The target was an Smr domain-containing protein from Bacillota, possibly a single domain of a larger protein.

Target sequence: MVAAVNLEAGMPTVEIALRRLELGLSDARMRHAAAVRLIHGYGSSGRGGAIHDGVHSHLARMKSQGKIREFVPGEEFSPFSQQARNALALCPELSRDRDFARENRGVTLVVL

The site comprised the target's loop residues P79, F80 and F100 to N104, with S95 and R96 in helices. The binder was a 112-residue nanobody, numbered here sequentially along its chain.

Starting binder: EVQLVESGGGLVQAGGSLRLSCVASGISNRLGSLAWYRQPPGNERDWVATIRGSLAAAADSVKGRFTVSRDNAKNTLYLQMNSLEPEDTATYYCWDVRNKIWGQGTLVTVSS

The predicted pose of the binder on its target:
């Protein structure tokens, strides 16, 4: 199961978006989801994707800490990306996710 | 302005074949990704196949039966569909990953 978590509603600060990320991942783990689609947007309000960048930095730290197994930026979510292929090896159902192969930089996929 | 126009859909009996075309106007996307998605009646769009340059990939459900290809001189994306099954019934859309543009779709109906 791939759960969805909306990080961008109400145009939050990066700090608020990251709190939503943590709560959303915790909820997804409790429900035994295999992966999570984070919806964070890109470039809204002309900020060049501050939430996008903050989310990726935070996930990189979480991966290094063993709190998640993998993440894939939406722009790399394609059958030709090694990062996407690594994630698919861990969670094959990601290939049926609605954002697969769209390279949508407004989302990020997390394998729990 | 980039536009994508699909054609080639129709009614076909199970076991039959169809070749879909998607003509792109406005720019060449020779090295970028072009993809086919399909939307079965009452369902969400599912990824079918993607081509990027000479690399191609297809969803497991159609692997071995469908082949994506591209004619750069004609700016045309193709989907060769063989051994069609009733479950392949859907509206088929092409997607230009770089330009974030959908075509209008072409209906494929596979009868038993």
């Amino acid at each position: 199961m791939v759960a969805a978590v909306n990080l961008e509603a109400g145009m939050p600060t990066v700090e608020i978006a990251l709190r939503r990320l943590e709560l959303g991942l915790s909820d997804a783990r409790m429900r035994h989801a295999a992966a999570v689609r984070l919806i964070h947007g890109y470039g809204s309000s002309g900020r060049g994707g501050a939430i996008h960048d903050g989310v990726h930095s935070h996930l990189a730290r979480m991966k290094s800490q063993g709190k998640i197994r993998e993440f894939v930026p939406g722009e790399e979510f394609s059958p030709f990306s090694q990062q996407a292929r690594n994630a698919l090896a861990l969670c094959p159902e990601l290939s049926r996710d609605r954002d697969f192969a769209r390279e949508n930089r407004g989302v990020t996929l997390v394998v729990l | 302005e980039v536009q994508l126009v699909e054609s080639g859909g129709g009614l076909v009996q199970a076991g039959g074949s169809l070749r879909l075309s998607c003509v792109a106007s406005g720019i060449s996307n020779r090295l970028g990704s072009l993809a086919w998605y399909r939307q079965p009646p009452g369902n969400e769009r599912d990824w079918v196949a993607t081509i990027r340059g000479s690399l191609a990939a297809a969803a497991d459900s159609v692997k071995g039966r469908f082949t994506v290809s591209r004619d750069n001189a004609k700016n045309t994306l193709y989907l060769q569909m063989n051994s069609l099954e009733p479950e392949d019934t859907a509206t088929y859309y092409c997607w230009d990953v770089r330009n974030k543009i959908w075509g209008q779709g072409t209906l494929v109906t596979v009868s038993s």

All structures and binding outcomes were computed, with no experiment behind them. Each variant was made from, and compared with, the best design so far, called the reference.

## Variant 1

The edits were S33R in CDR1 and A57S in CDR2. S33 had hydrogen-bonded to target E103, and A57 had rested against target P79 and F80. This variant was predicted to be a far weaker binder than the starting design. No reliable pose emerged; arginine's bulk or a hydroxyl beside two nonpolar rings may have been responsible.

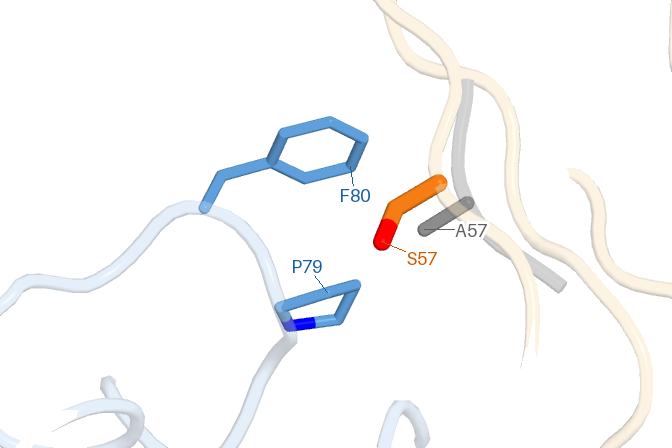
A57S beside target P79 and F80, with the old side chain gray, the new one orange and target residues blue. Only one of the repeated predictions is pictured each time, with dashes for its possible hydrogen bonds; the text counts only contacts that most of the models share.

## Variant 2

R52K and A56T changed CDR2, and V97N and K100R changed CDR3. R52 had packed against target F80, which A56 only grazed; V97 had leaned on target E103, and K100 had hydrogen-bonded to its backbone. Introducing these edits improved predicted binding, and all four entered the reference.

K52 kept the F80 contact and formed a salt bridge with E103, while T56 and N97 touched the target lightly. R100 bonded to the backbone of target R102, despite their like charges. The salt bridge may have helped, but no edit was isolated.

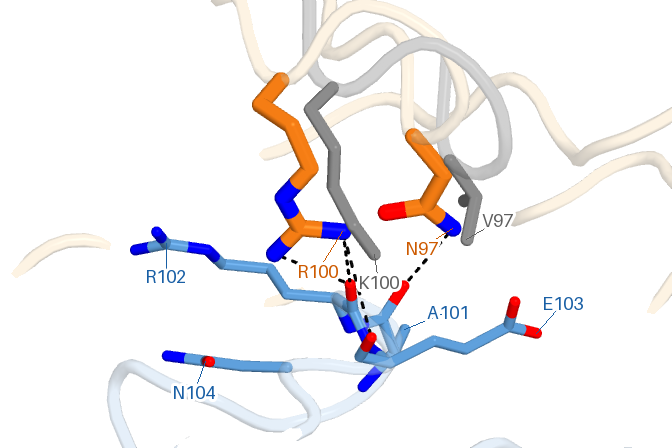
V97N and K100R beside target A101, R102, E103 and N104.

## Variant 3

S33N and T56I replaced residues that only brushed target E103 and F80, respectively. Binding-wise, the variant was predicted to be essentially unchanged, and the reference stayed. Both new side chains remained peripheral. Binder K52 lost its salt bridge, suggesting that this pairing was dispensable.

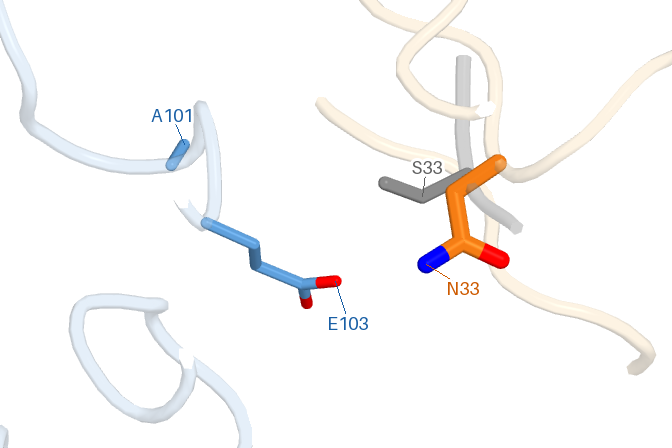
S33N beside target A101 and E103.

## Variant 4

L55M and A58Y both lay in CDR2. L55 had packed against target F80, while A58 had no stable contact. The variant was modelled as a better binder and became the reference. M55 still met F80, and Y58 made no lasting contact. Flexible methionine may have fitted the ring better, though an indirect effect of Y58 was also possible.

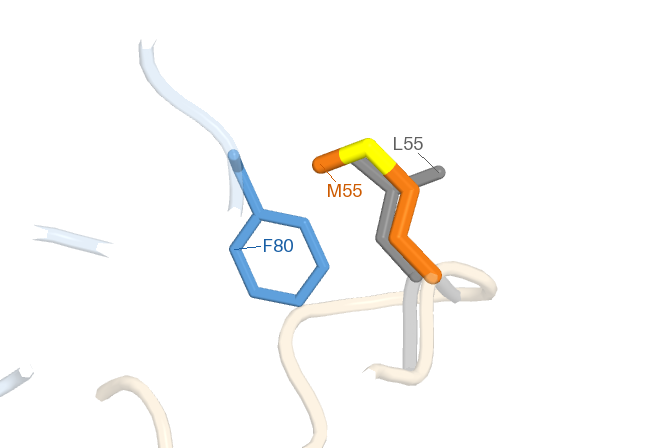
L55M beside target F80.

## Variant 5

K52F and M55L changed two residues lying against target F80. The pair was likely a large setback for predicted binding, and no convincing pose remained. Leucine had already been accommodated at 55, so suspicion fell more on the rigid, uncharged ring at 52.

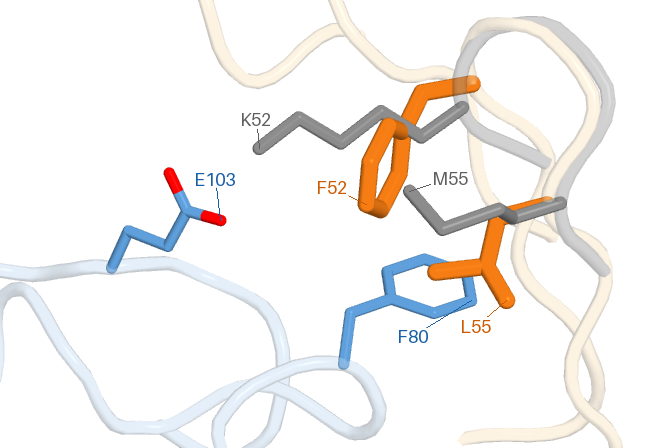
K52F and M55L, laid onto the reference pose, beside target F80 and E103.

## Variant 6

The edits were K52R and N97D. In this reference, K52 packed against target F80 and N97 against target R102. The variant was a much weaker predicted binder, with no dependable pose. Aspartate might have complemented R102, but target E103 was also nearby and may have repelled it. The arginine could equally have contributed.

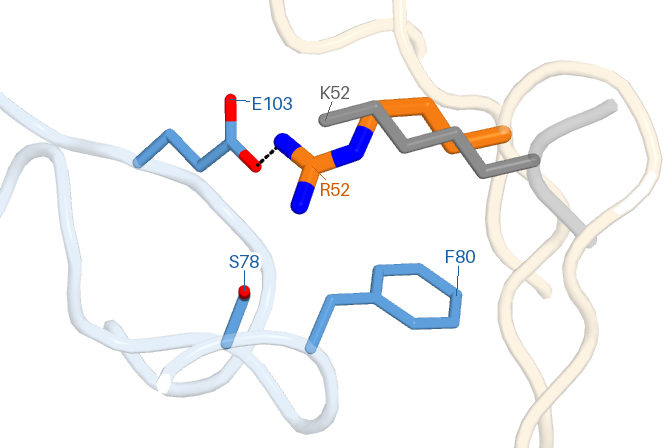
K52R beside target S78, F80 and E103.

## Variant 7

T56A trimmed a residue at the edge of target F80, and W95Y replaced a CDR3 tryptophan lying against target R102. Together they brought a decline in predicted binding.

A56 still grazed F80, and Y95 still met R102. Binder R100 gained a hydrogen bond to the target's E103 backbone and lost its close approach to R102's charge, yet this did not compensate. Tyrosine's smaller ring may have covered the arginine less well.

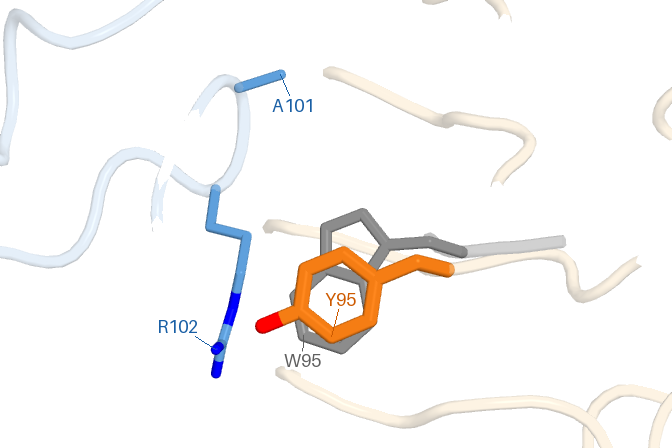
W95Y beside target A101 and R102.

## Variant 8

T50Y and A57Q enlarged two CDR2 residues. Both had contacted target F80, and A57 also touched P79. Predicted binding was severely impaired, and the complex could not be modelled with confidence. One or both side chains probably crowded a space suited to small residues.

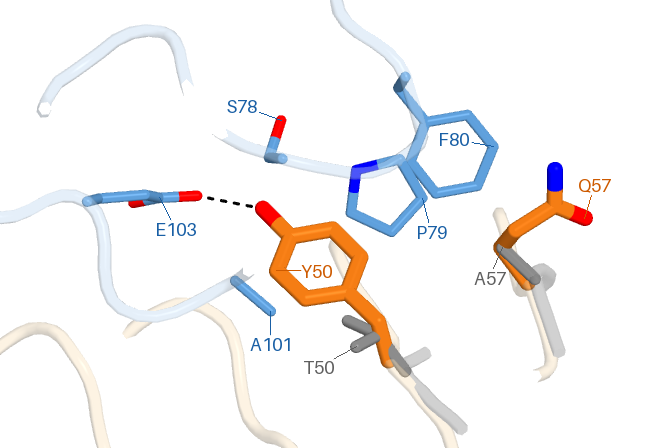
T50Y and A57Q beside target S78, P79, F80, A101 and E103.

## Variant 9

This variant combined T50F, T56L, A57M and W95Y. The first three positions had bordered target F80, and W95 had covered target R102. The model made it a far worse binder than the reference, without a credible pose. Extra hydrophobic bulk around F80 may not have fitted, though W95Y confounded that reading.

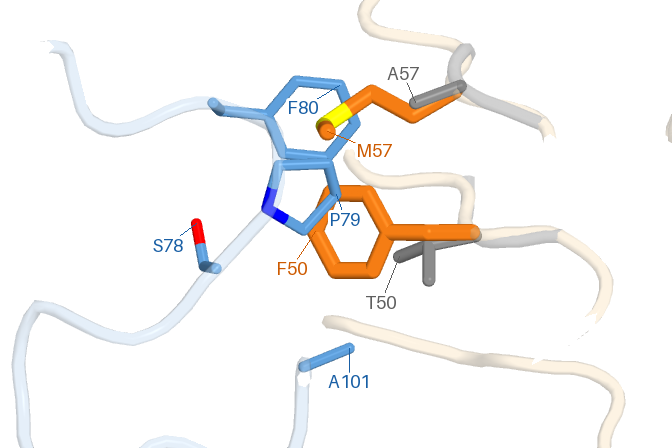
T50F and A57M, laid onto the reference pose, beside target S78, P79, F80 and A101.

## Variant 10

N97D and R100E put two acids into CDR3. N97 had rested on target R102, and R100 had bonded to its backbone. The prediction was a major setback, with no trustworthy pose. Although acids beside an arginine looked complementary, glutamate could not donate the backbone hydrogen bond, and both acids may have clashed with the charge of target E103.

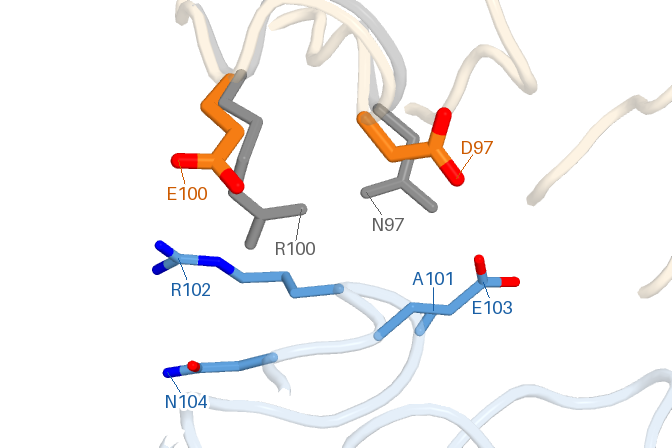
N97D and R100E, laid onto the reference pose, beside target A101, R102, E103 and N104.

## Variant 11

K52R and R100K restored two starting residues. K52 had contacted target F80, and R100 the backbone of target R102. The variant was expected to bind far more weakly than the reference. Yet R52 packed against F80 and formed a salt bridge with target E103, while K100 kept the backbone bond without the like-charge contact. These contacts did not explain the loss.

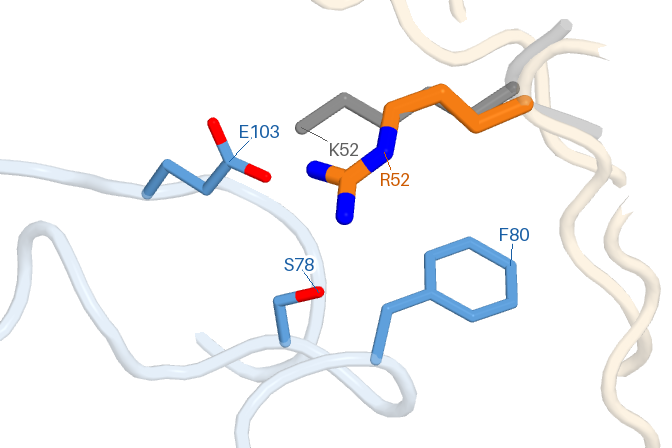
K52R beside target S78, F80 and E103.

## Variant 12

M55F and W95Y changed residues lying against target F80 and R102, respectively. Introducing them caused a steep decline in predicted binding and left the pose uncertain. W95Y had retained a pose in variant 7, so a stiff ring at 55 plausibly added to the damage.

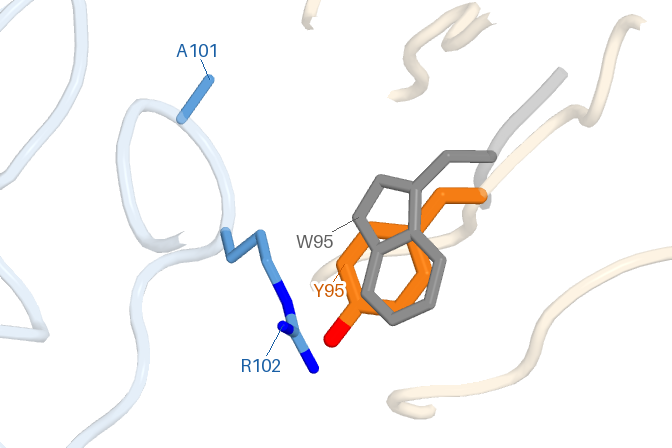
W95Y beside target A101 and R102.

## Variant 13

The edits were A57T and N97S. A57 had sat against target P79 and F80, and N97 against target R102. Binding-wise, the variant was heavily impaired in the prediction, with no reliable placement. Branched threonine may have been too large for the alanine's niche, or serine too short to support R102.

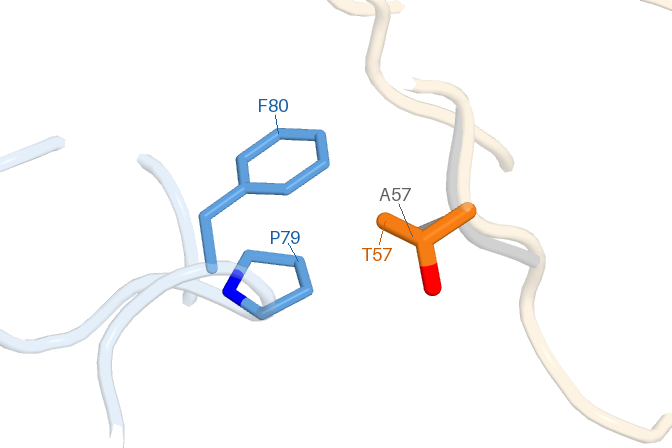
A57T beside target P79 and F80.

## Variant 14

S33N and L34M altered CDR1, where neither residue held a steady target contact in this reference. The variant was a better predicted binder, and both edits were carried forward. N33 brushed target E103, while M34 made no stable contact. S33N had brought no gain alongside T56I, so M34 may have acted indirectly, but the contacts left the cause open.

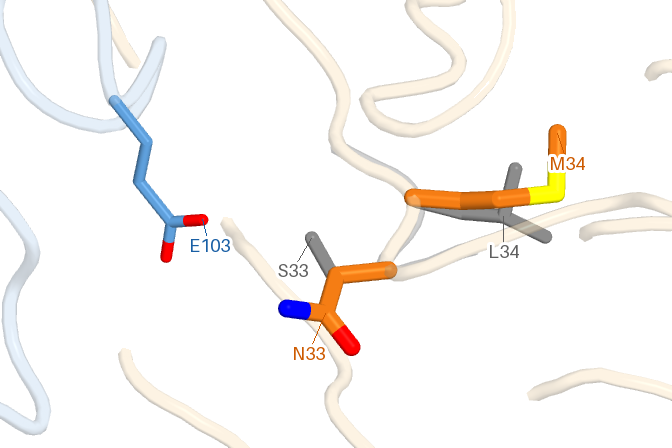
S33N and L34M with target E103.

## Variant 15

N33Y, T56W, W95Y and N97Q were combined. N33 had grazed target E103, T56 target F80, and N97 target A101 to E103; W95 had packed against target R102. The set was likely a severe setback for modelled binding, and it yielded no convincing pose. Enlarging three peripheral residues while shrinking the ring at 95 may have spoiled the fit.

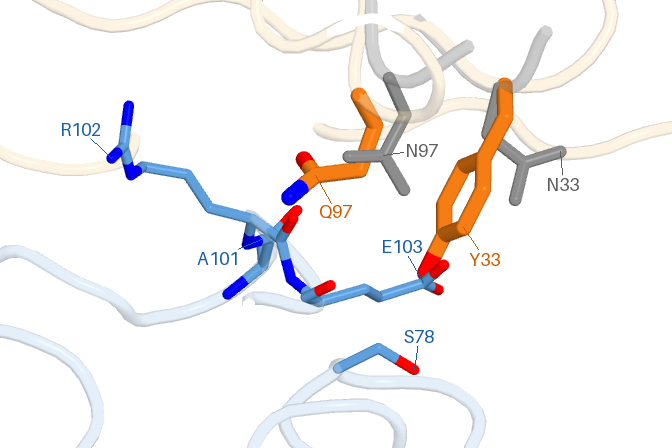
N97Q and N33Y, laid onto the reference pose, beside target S78, A101, R102 and E103.

## Variant 16

N33R and T50R replaced a light contact with target E103 and a packing contact with target F80. This variant was predicted to be a far weaker binder, and its pose was unresolved. Any attraction to E103 was perhaps outweighed by forcing a long, charged side chain against F80.

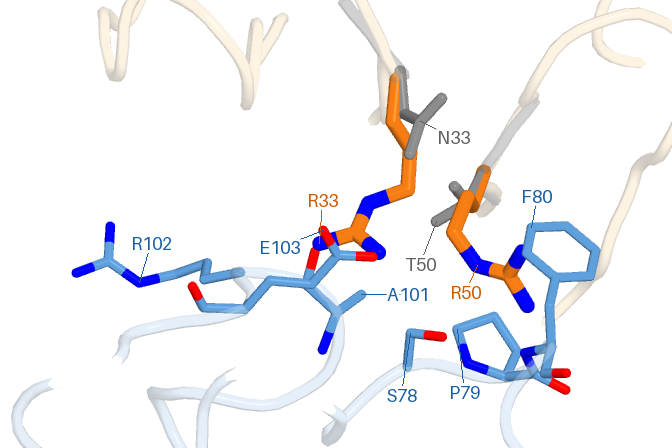
T50R and N33R, laid onto the reference pose, beside target S78, P79, F80, A101, R102 and E103.

## Variant 17

The edits were M55E and R100K. M55 had packed against target F80, and R100 had bonded to the backbone of target R102. Introducing the pair lowered predicted binding. E55 still met F80 and K100 bonded to the backbones of R102 and E103, but binder Y37 lost its packing against R102. That loss, or a charge beside F80's nonpolar ring, may have been the cost.

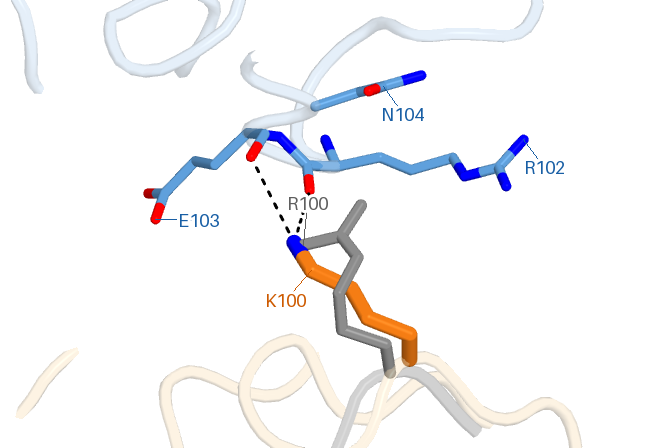
R100K beside target R102, E103 and N104.

## What the predictions favored

Variant 14 was the best design, carrying S33N, L34M, R52K, L55M, A56T, A58Y, V97N and K100R. Its predicted binding was far better than the starting design's, with moderate confidence in the interface.

Final binder: EVQLVESGGGLVQAGGSLRLSCVASGISNRLGNMAWYRQPPGNERDWVATIKGSMTAYADSVKGRFTVSRDNAKNTLYLQMNSLEPEDTATYYCWDNRNRIWGQGTLVTVSS

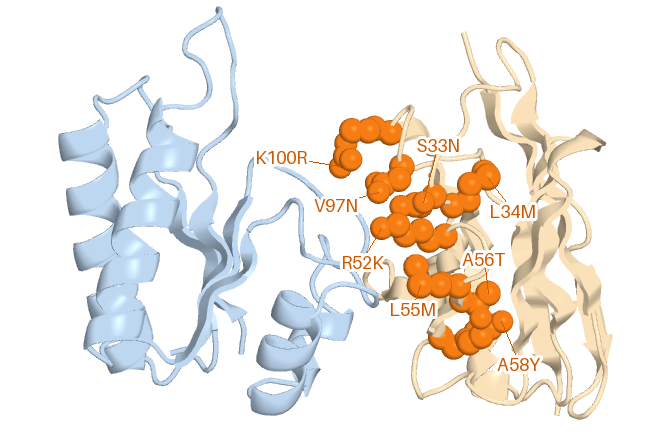
The final complex, with the target pale blue, the binder pale orange and side chains that differ from the start as orange spheres.

Around target P79 and F80, the predictions favored small residues at binder T50 and A57, flexible chains at K52 and M55, and the framework ring of W47, which also reached target F100 and A101. Target R102 was best served by the aromatics Y37, W95 and W102, with binder R100 donating a hydrogen bond to its backbone. Binder Y37 also bonded to the target's F100 backbone, and binder D46 formed a salt bridge with target R96. These framework positions were never varied.

The predictions disfavored variants with larger residues at binder 50 or 57, rings at 52 or 55, tyrosine at 95, or acids at 55, 97 or 100. Because edits always came in combination, these preferences remained inferences. Overall, the models favored a close fit around target F80 and R102 over added bulk or extra charge pairs.